The site on this YhcH/YjgK/YiaL family protein posed a mixed chemical problem. It combined an exposed strand edge, whose backbone offered hydrogen bonds, with aromatic, aliphatic and charged side chains. A binder had to cover the nonpolar surface while replacing the water it displaced from polar groups.

The target sequence was: MIIDSLSNLSHYRFLHPNLDRAIDYLMQTDLQELSYGRHAIKGDQVFLNYGENQLIENPENKYEYHRHYADIHIVMEGAETISYGYQPQETLVDYRLQEDYGFDACQSSLEVTLKPGYFLIFFPEERHRPGGLADSGFEMVKVVVKALMDDSNQVV

The starting design, an 88-residue minibinder, was: MIEKKEFEFKSDEGRKIIWEIEFDKENKKINIAEFYIFLPDGDDDSYAKITMKDIDPEEQLKEITKIGSKTSLSEVFKKFEKEIKKLI

The two are predicted to dock like this:
């Protein structure tokens, strides 16, 4: 998990080529000018989802994870509680290759209150639960960038 | 007895970080720990927050430090571990 200010995005280059593409796009693009919906940065390897989200006050003990994609979370309006789950306790949904997700219950977690001006990265295998209520009401606007982190990394 | 502790330090990247913890001295438990992460050049009201609740330091402190070692806050969590070990 990485958390930092958006002004420090360039400090996290050179971790993976697709993450570099995501970071470069975020540094070069006024996200407020984008329409809601999906935006391809590099086909299905790097893409961005932008839109409104509904938050939940008391989310279940149910944490998602990916095996192939990293997620970059950016709050555009409002605030969001995003939980990092550690000590996985029980498989709730077996991993599904086609959607690149599974769900576990976790024995322990930490909560991140994410606001405009910050980003949060989850890497493959990291259990996370977005969509928690924070301090700005039940509606918020966010960007999520997905970056493919596979071993078949090809320089483009 | 419930003790409230506050720690301040500055990361190598110039970020101000404040910890606020509520420690139950009788049971050697952390009821809540809050980490306020401020922008390098931002206002004191401009922060992200990490919250952890109901921490058993003897069972969970190593795992918390291990999570921190995977974050940009690894030094922060190492110092947190060191300070909590002084209380237990």
């Amino acid at each position: 998990m990485i958390i930092d200010s958006l002004s420090n995005l360039s400090h996290y280059r050179f971790l993976h080529p697709n993450l570099d593409r995501a970071i470069d796009y975020l540094m070069q693009t006024d996200l407020q000018e984008l329409s809601y919906g999906r935006h391809a940065i590099k086909g299905d390897q790097v893409f961005l989802n932008y839109g409104e989200n509904q938050l939940i006050e008391n989310p279940e003990n149910k944490y998602e994870y990916h095996r192939h994609y990293a997620d970059i979370h950016i709050v555009m309006e409002g605030a969001e509680t995003i939980s990092y789950g550690y000590q996985p306790q029980e498989t709730l949904v077996d991993y599904r290759l086609q959607e690149d997700y599974g769900f576990d219950a976790c024995q322990s977690s930490l909560e991140v209150t994410l606001k405009p001006g910050y980003f949060l990265i989850f890497f493959p295998e990291e259990r996370h639960r977005p969509g928690g209520l924070a301090d700005s009401g039940f509606e918020m606007v966010k960007v999520v960038v997905k970056a493919l982190m596979d071993d078949s990394n090809q320089v483009v | 007895m419930i003790e409230k502790k506050e720690f301040e330090f500055k990361s190598d990247e110039g970020r101000k970080i404040i910890w606020e913890i509520e420690f139950d001295k009788e049971n050697k438990k952390i009821n809540i720990a809050e980490f306020y992460i401020f922008l390098p050049d931002g206002d004191d009201d401009s922060y992200a927050k990490i919250t952890m609740k109901d921490i058993d330091p003897e069972e969970q402190l190593k795992e918390i430090t291990k999570i921190g070692s995977k974050t940009s806050l690894s030094e922060v969590f190492k110092k947190f571990e060191k300070e909590i070990k002084k209380l237990i």

Structures and outcomes were computed rather than measured, with each effect reflecting how a predictive model rated the interface. Each mutant was compared with the parent, the best design up to that point.

## I50K

Binder I50, in strand 4, lay against target L110. With lysine there, the modelled interface deteriorated sharply. The mutant could not be placed reliably on the target, perhaps because a charge was costly to bury beside leucine.

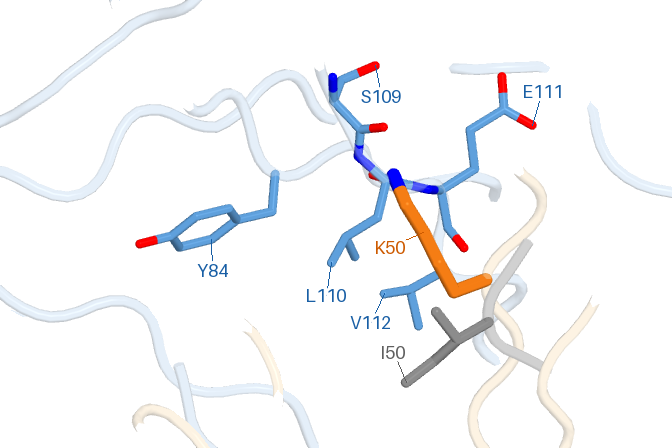
I50K overlaid on the parent's pose near target L110 and V112, with the old side chain gray, the new one orange and target residues blue. These views use one predicted model apiece and draw its polar contacts as dashes; only those that persist from model to model count as bonds in the text.

## Y47L+K49T

Binder loop residue Y47 grazed target K115 and Y118, while K49 in strand 4 met target T113 through both backbone and side chain. The double mutant was predicted to bind much more weakly. T49 kept only the backbone bond, L47 only the brush with K115, and binder L39 and S46 lost hydrogen bonds to Y118. The loop may have shifted, though neither change could be singled out.

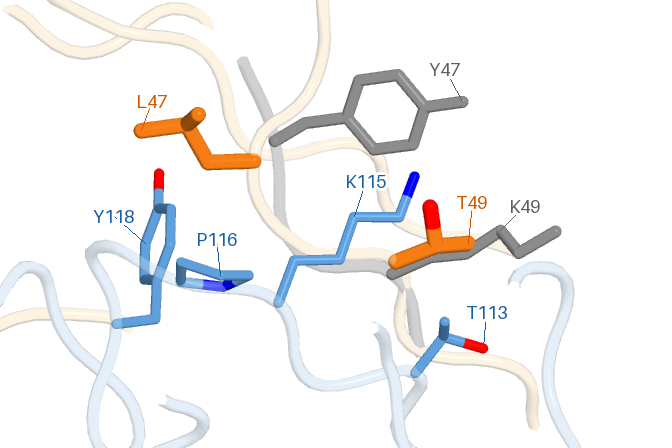
Y47L+K49T beside target T113, K115 and Y118.

## I64W

In helix 1, binder I64 made only glancing contact with target Y86. Tryptophan weakened predicted binding. It found no steady partner, and binder Q60 lost its hydrogen bond to target S108, suggesting that the bulky ring disturbed the seating of the helix.

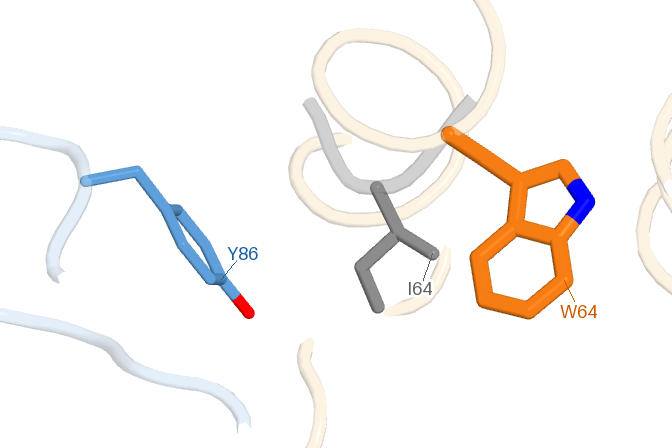
I64W with target Y86.

## I55V+E63Q

Binder I55 in strand 4 had no stable target contact, whereas E63 in helix 1 rested on target Y86 and Q87. The modelled interface improved, and both changes were carried forward. Q63 stayed on Y86, which V55 now grazed. Binder E59, I67 and K70 gained packing against target Y86, M1 and I2, respectively, although binder M52 left target L110. The helix apparently settled differently, through either change or both.

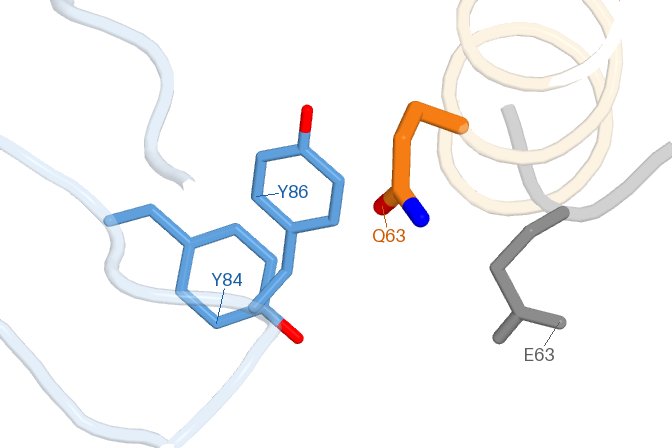
E63Q near target Y84 and Y86, with the old binder overlaid on the new pose.

## K49L

Binder K49 paired with the backbone of target T113 and also leaned against that residue. Leucine left predicted binding essentially unchanged, and was not retained. The packing disappeared but the backbone bond survived, implying that strand pairing mattered more here.

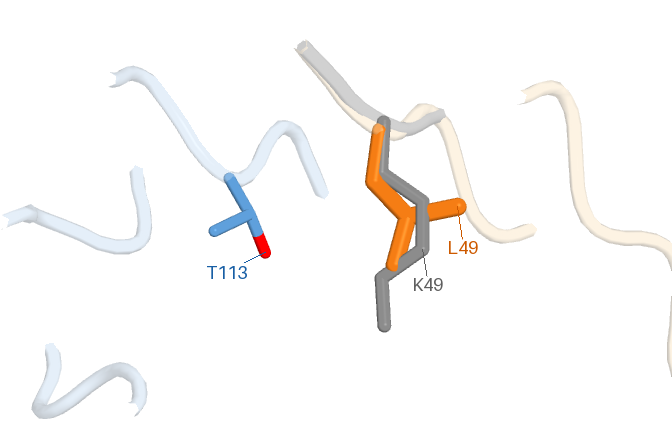
K49L beside target T113.

## V76I

Binder V76 sat in helix 2 without a steady target partner. The isoleucine mutant was predicted to bind more tightly and became the parent. I76 had no such partner either, so contacts did not explain the gain; better packing within the binder was one possibility.

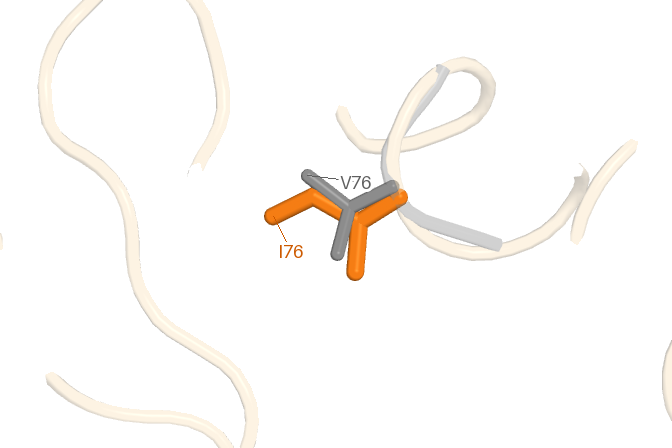
V76I, with no target residue near enough to draw.

## D45E+K49Y

Binder loop residue D45 brushed target K115, and K49 lay along target T113. Replacing both made the modelled interface deteriorate markedly. Y49 added a hydrogen bond to T113, but E45 lost touch with the target and binder S46 lost its backbone bond to target Y118. A disturbed loop may have outweighed the new bond, though this pair alone could not identify the cause.

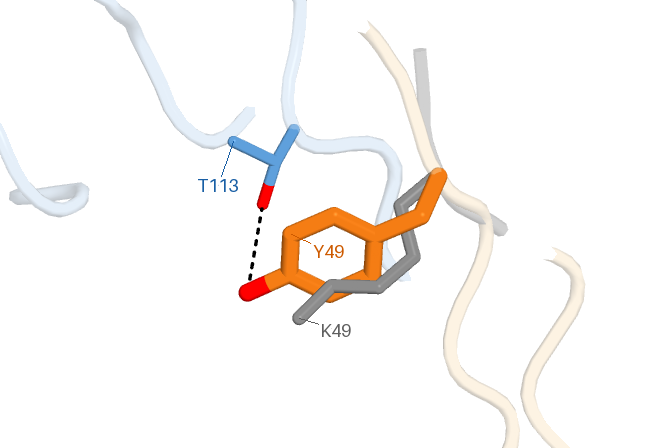
The K49Y change of the pair, with target T113.

## K70I

Binder K70, in helix 1, touched target I2 and formed a salt bridge with target E126. Predicted binding was weaker with isoleucine. Both contacts vanished, as did several hydrogen bonds from binder T71 and S72, despite new ones from G68 and S69. Lysine's reach and charge probably suited this spot better.

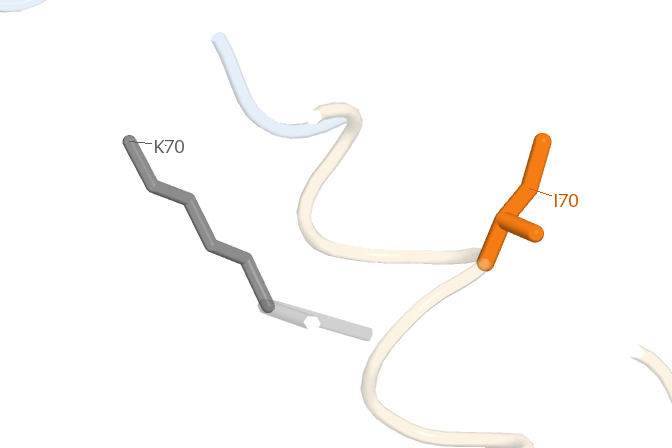
K70I, with the old binder overlaid on the new pose and no target residue near enough to draw.

## Y47P

Binder Y47 still only skimmed target K115 and Y118. With proline, the modelled interface improved, and the change was kept. P47 touched just as lightly, but binder P40 now met target S5, while D44 and S46 formed hydrogen bonds to target Y118 and K115, respectively. Proline may have fixed a favorable loop shape, offsetting the loss of the S46 backbone bond to Y118 and the K70 salt bridge.

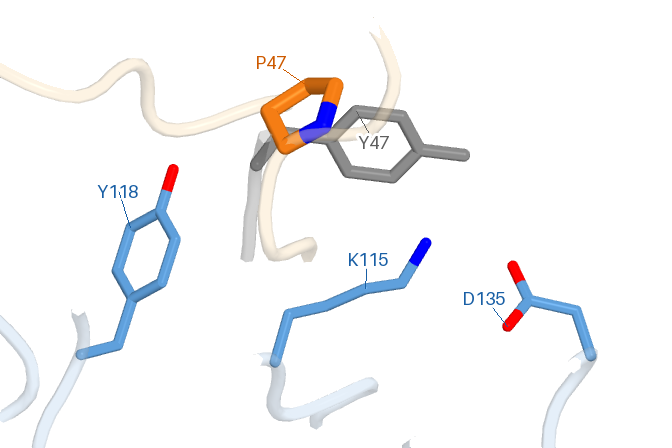
Y47P with target K115, Y118 and D135.

## Q63P

Binder Q63 lay against target Y86 from helix 1. This mutant was predicted to bind far more weakly. P63 contacted target Y84 and Y86, but binder M52 and E59 came off Y86. Lacking a backbone amide hydrogen, proline probably distorted the helix.

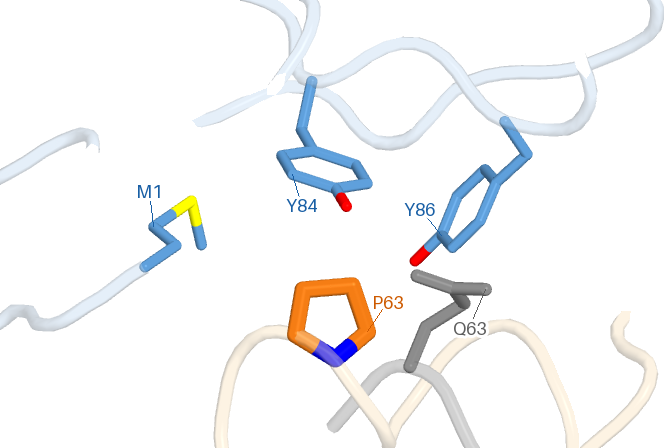
Q63P near target M1, Y84 and Y86, with the old binder overlaid on the new pose.

## I50H

Histidine replaced binder I50, the strand residue covering target L110. A large deterioration of the modelled interface followed. As with lysine, no dependable pose emerged, suggesting that this patch needed a nonpolar partner.

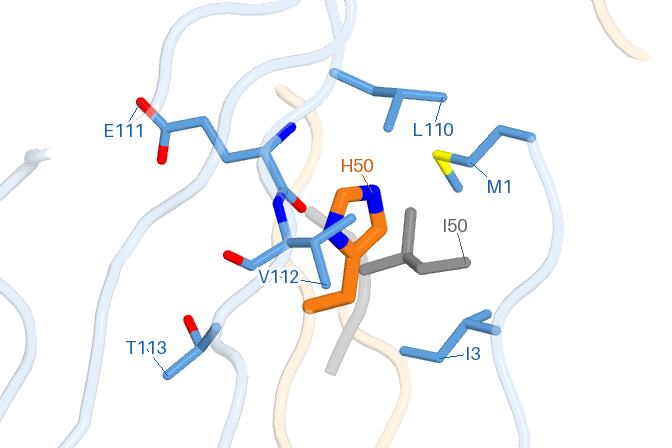
I50H overlaid on the parent's pose, near target I3, L110 and V112.

## K49Y

Binder K49, still paired with target T113, was now changed to tyrosine alone. Predicted binding held about level, and the parent stood. Y49 preserved the backbone bond and the packing. This pointed toward D45E as the liability in the earlier pair, although the parent had since acquired P47.

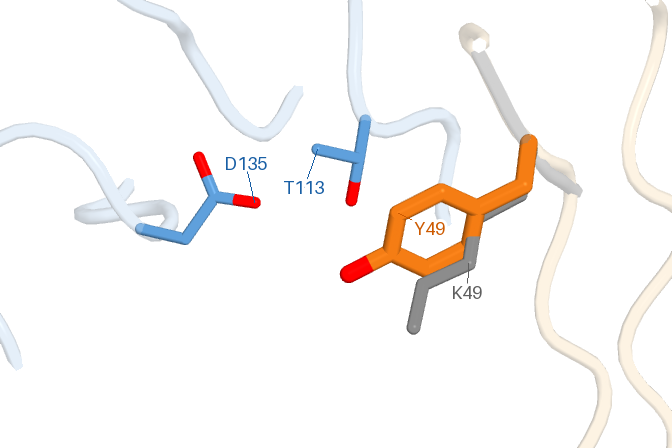
K49Y with target T113 and D135.

## R15H

From strand 2, binder R15 formed a salt bridge with target D4. The modelled interface deteriorated with histidine. H15 made hydrogen bonds to target D4, S5 and N8, while binder S72 lost its bond to D4. A shorter, largely neutral side chain apparently could not replace the charge pair.

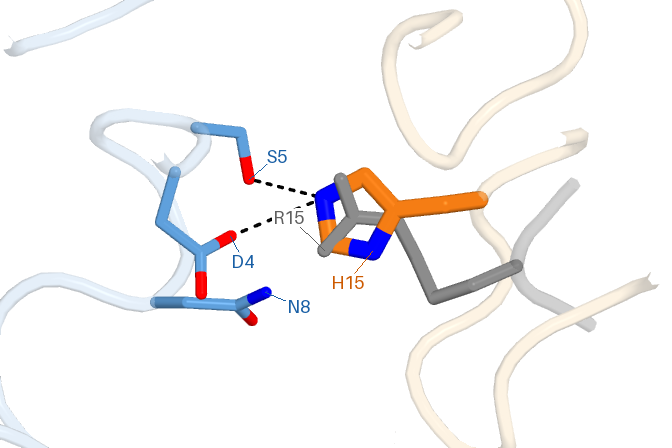
R15H with target D4, S5 and N8.

## D44V

Binder loop residue D44 was hydrogen-bonded to target Y118. Valine made no appreciable difference to predicted binding and was not adopted. It merely grazed Y118, so the lost bond had probably contributed little.

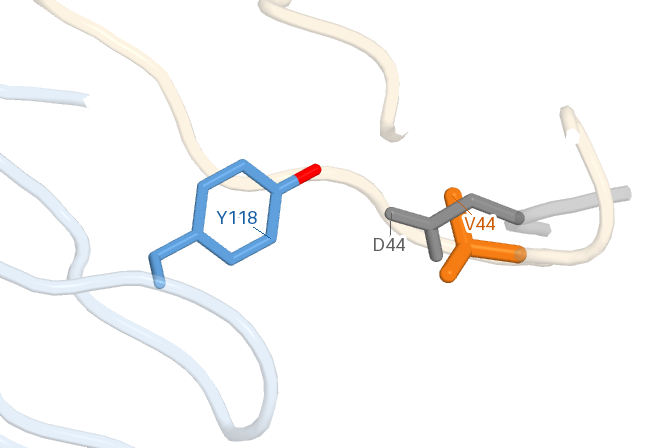
D44V beside target Y118.

## I67N

Binder I67, in helix 1, pressed against target M1. Predicted binding became much weaker with asparagine. N67 only brushed target Y84, and binder M52 lost its packing against target Y86. A polar amide was probably a poor match for this nonpolar surface.

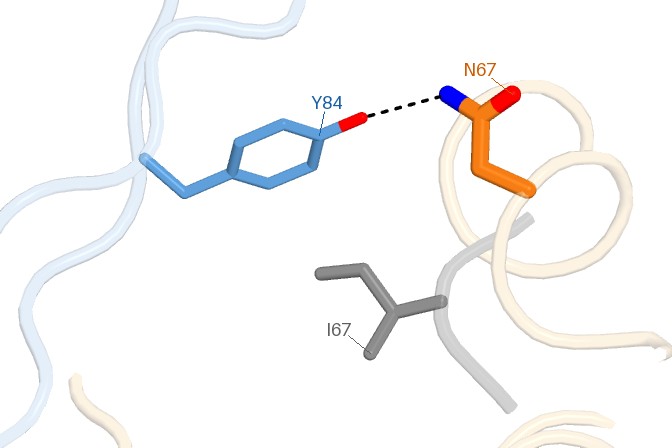
I67N near target Y84, with the old binder overlaid on the new pose.

## F38V+S72I

Both binder residues lay in loops: F38 skimmed target Y118, while S72 made hydrogen bonds with target D4 and Y12 and touched H11. The modelled interface deteriorated severely. V38 still skimmed Y118, but I72 kept only slight contact with D4, and binder P40, D44 and S46 lost contacts too. Removing the serine hydroxyl was a plausible cause, though the changes were not tested separately.

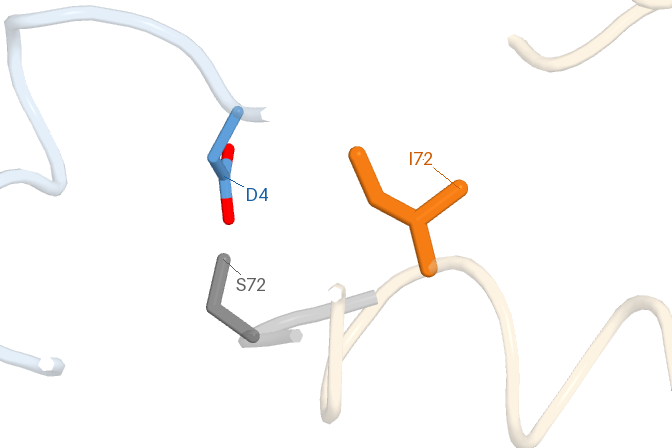
S72I near target D4, with the old binder overlaid on the new pose.

## The final design and the preferences of the site

The best design, I55V+E63Q+V76I+Y47P, had a confidently modelled interface and was predicted to bind far more tightly than the starting design.

Its sequence was: MIEKKEFEFKSDEGRKIIWEIEFDKENKKINIAEFYIFLPDGDDDSPAKITMKDVDPEEQLKQITKIGSKTSLSEIFKKFEKEIKKLI

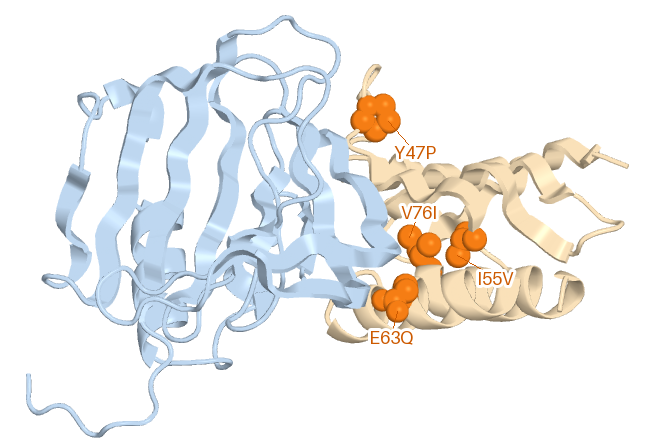
The final complex, with the target pale blue, the binder pale orange and side chains differing from the start as orange spheres.

The predictions favored a binder that paired its backbone at positions 49 and 51 with target T113 and E111, and placed nonpolar side chains at 50 and 67 against target L110 and M1. Binder M52, E59 and Q63 gathered around target Y86, while I37, L39 and A48 held target Y118, apparently helped by proline at 47. Around these contacts, the preferred binder residues were arginine at 15 for target D4, a long lysine at 70 for target I2 and, less certainly, a small polar serine at 72. Away from the target, isoleucine was favored over valine at 76.

Binder position 49 tolerated leucine or tyrosine, and 44 tolerated valine. The changes to avoid, by these predictions, were polar or charged residues at 50, a polar amide at 67, proline at 63, tryptophan at 64, and shorter, uncharged replacements at 15 or 70.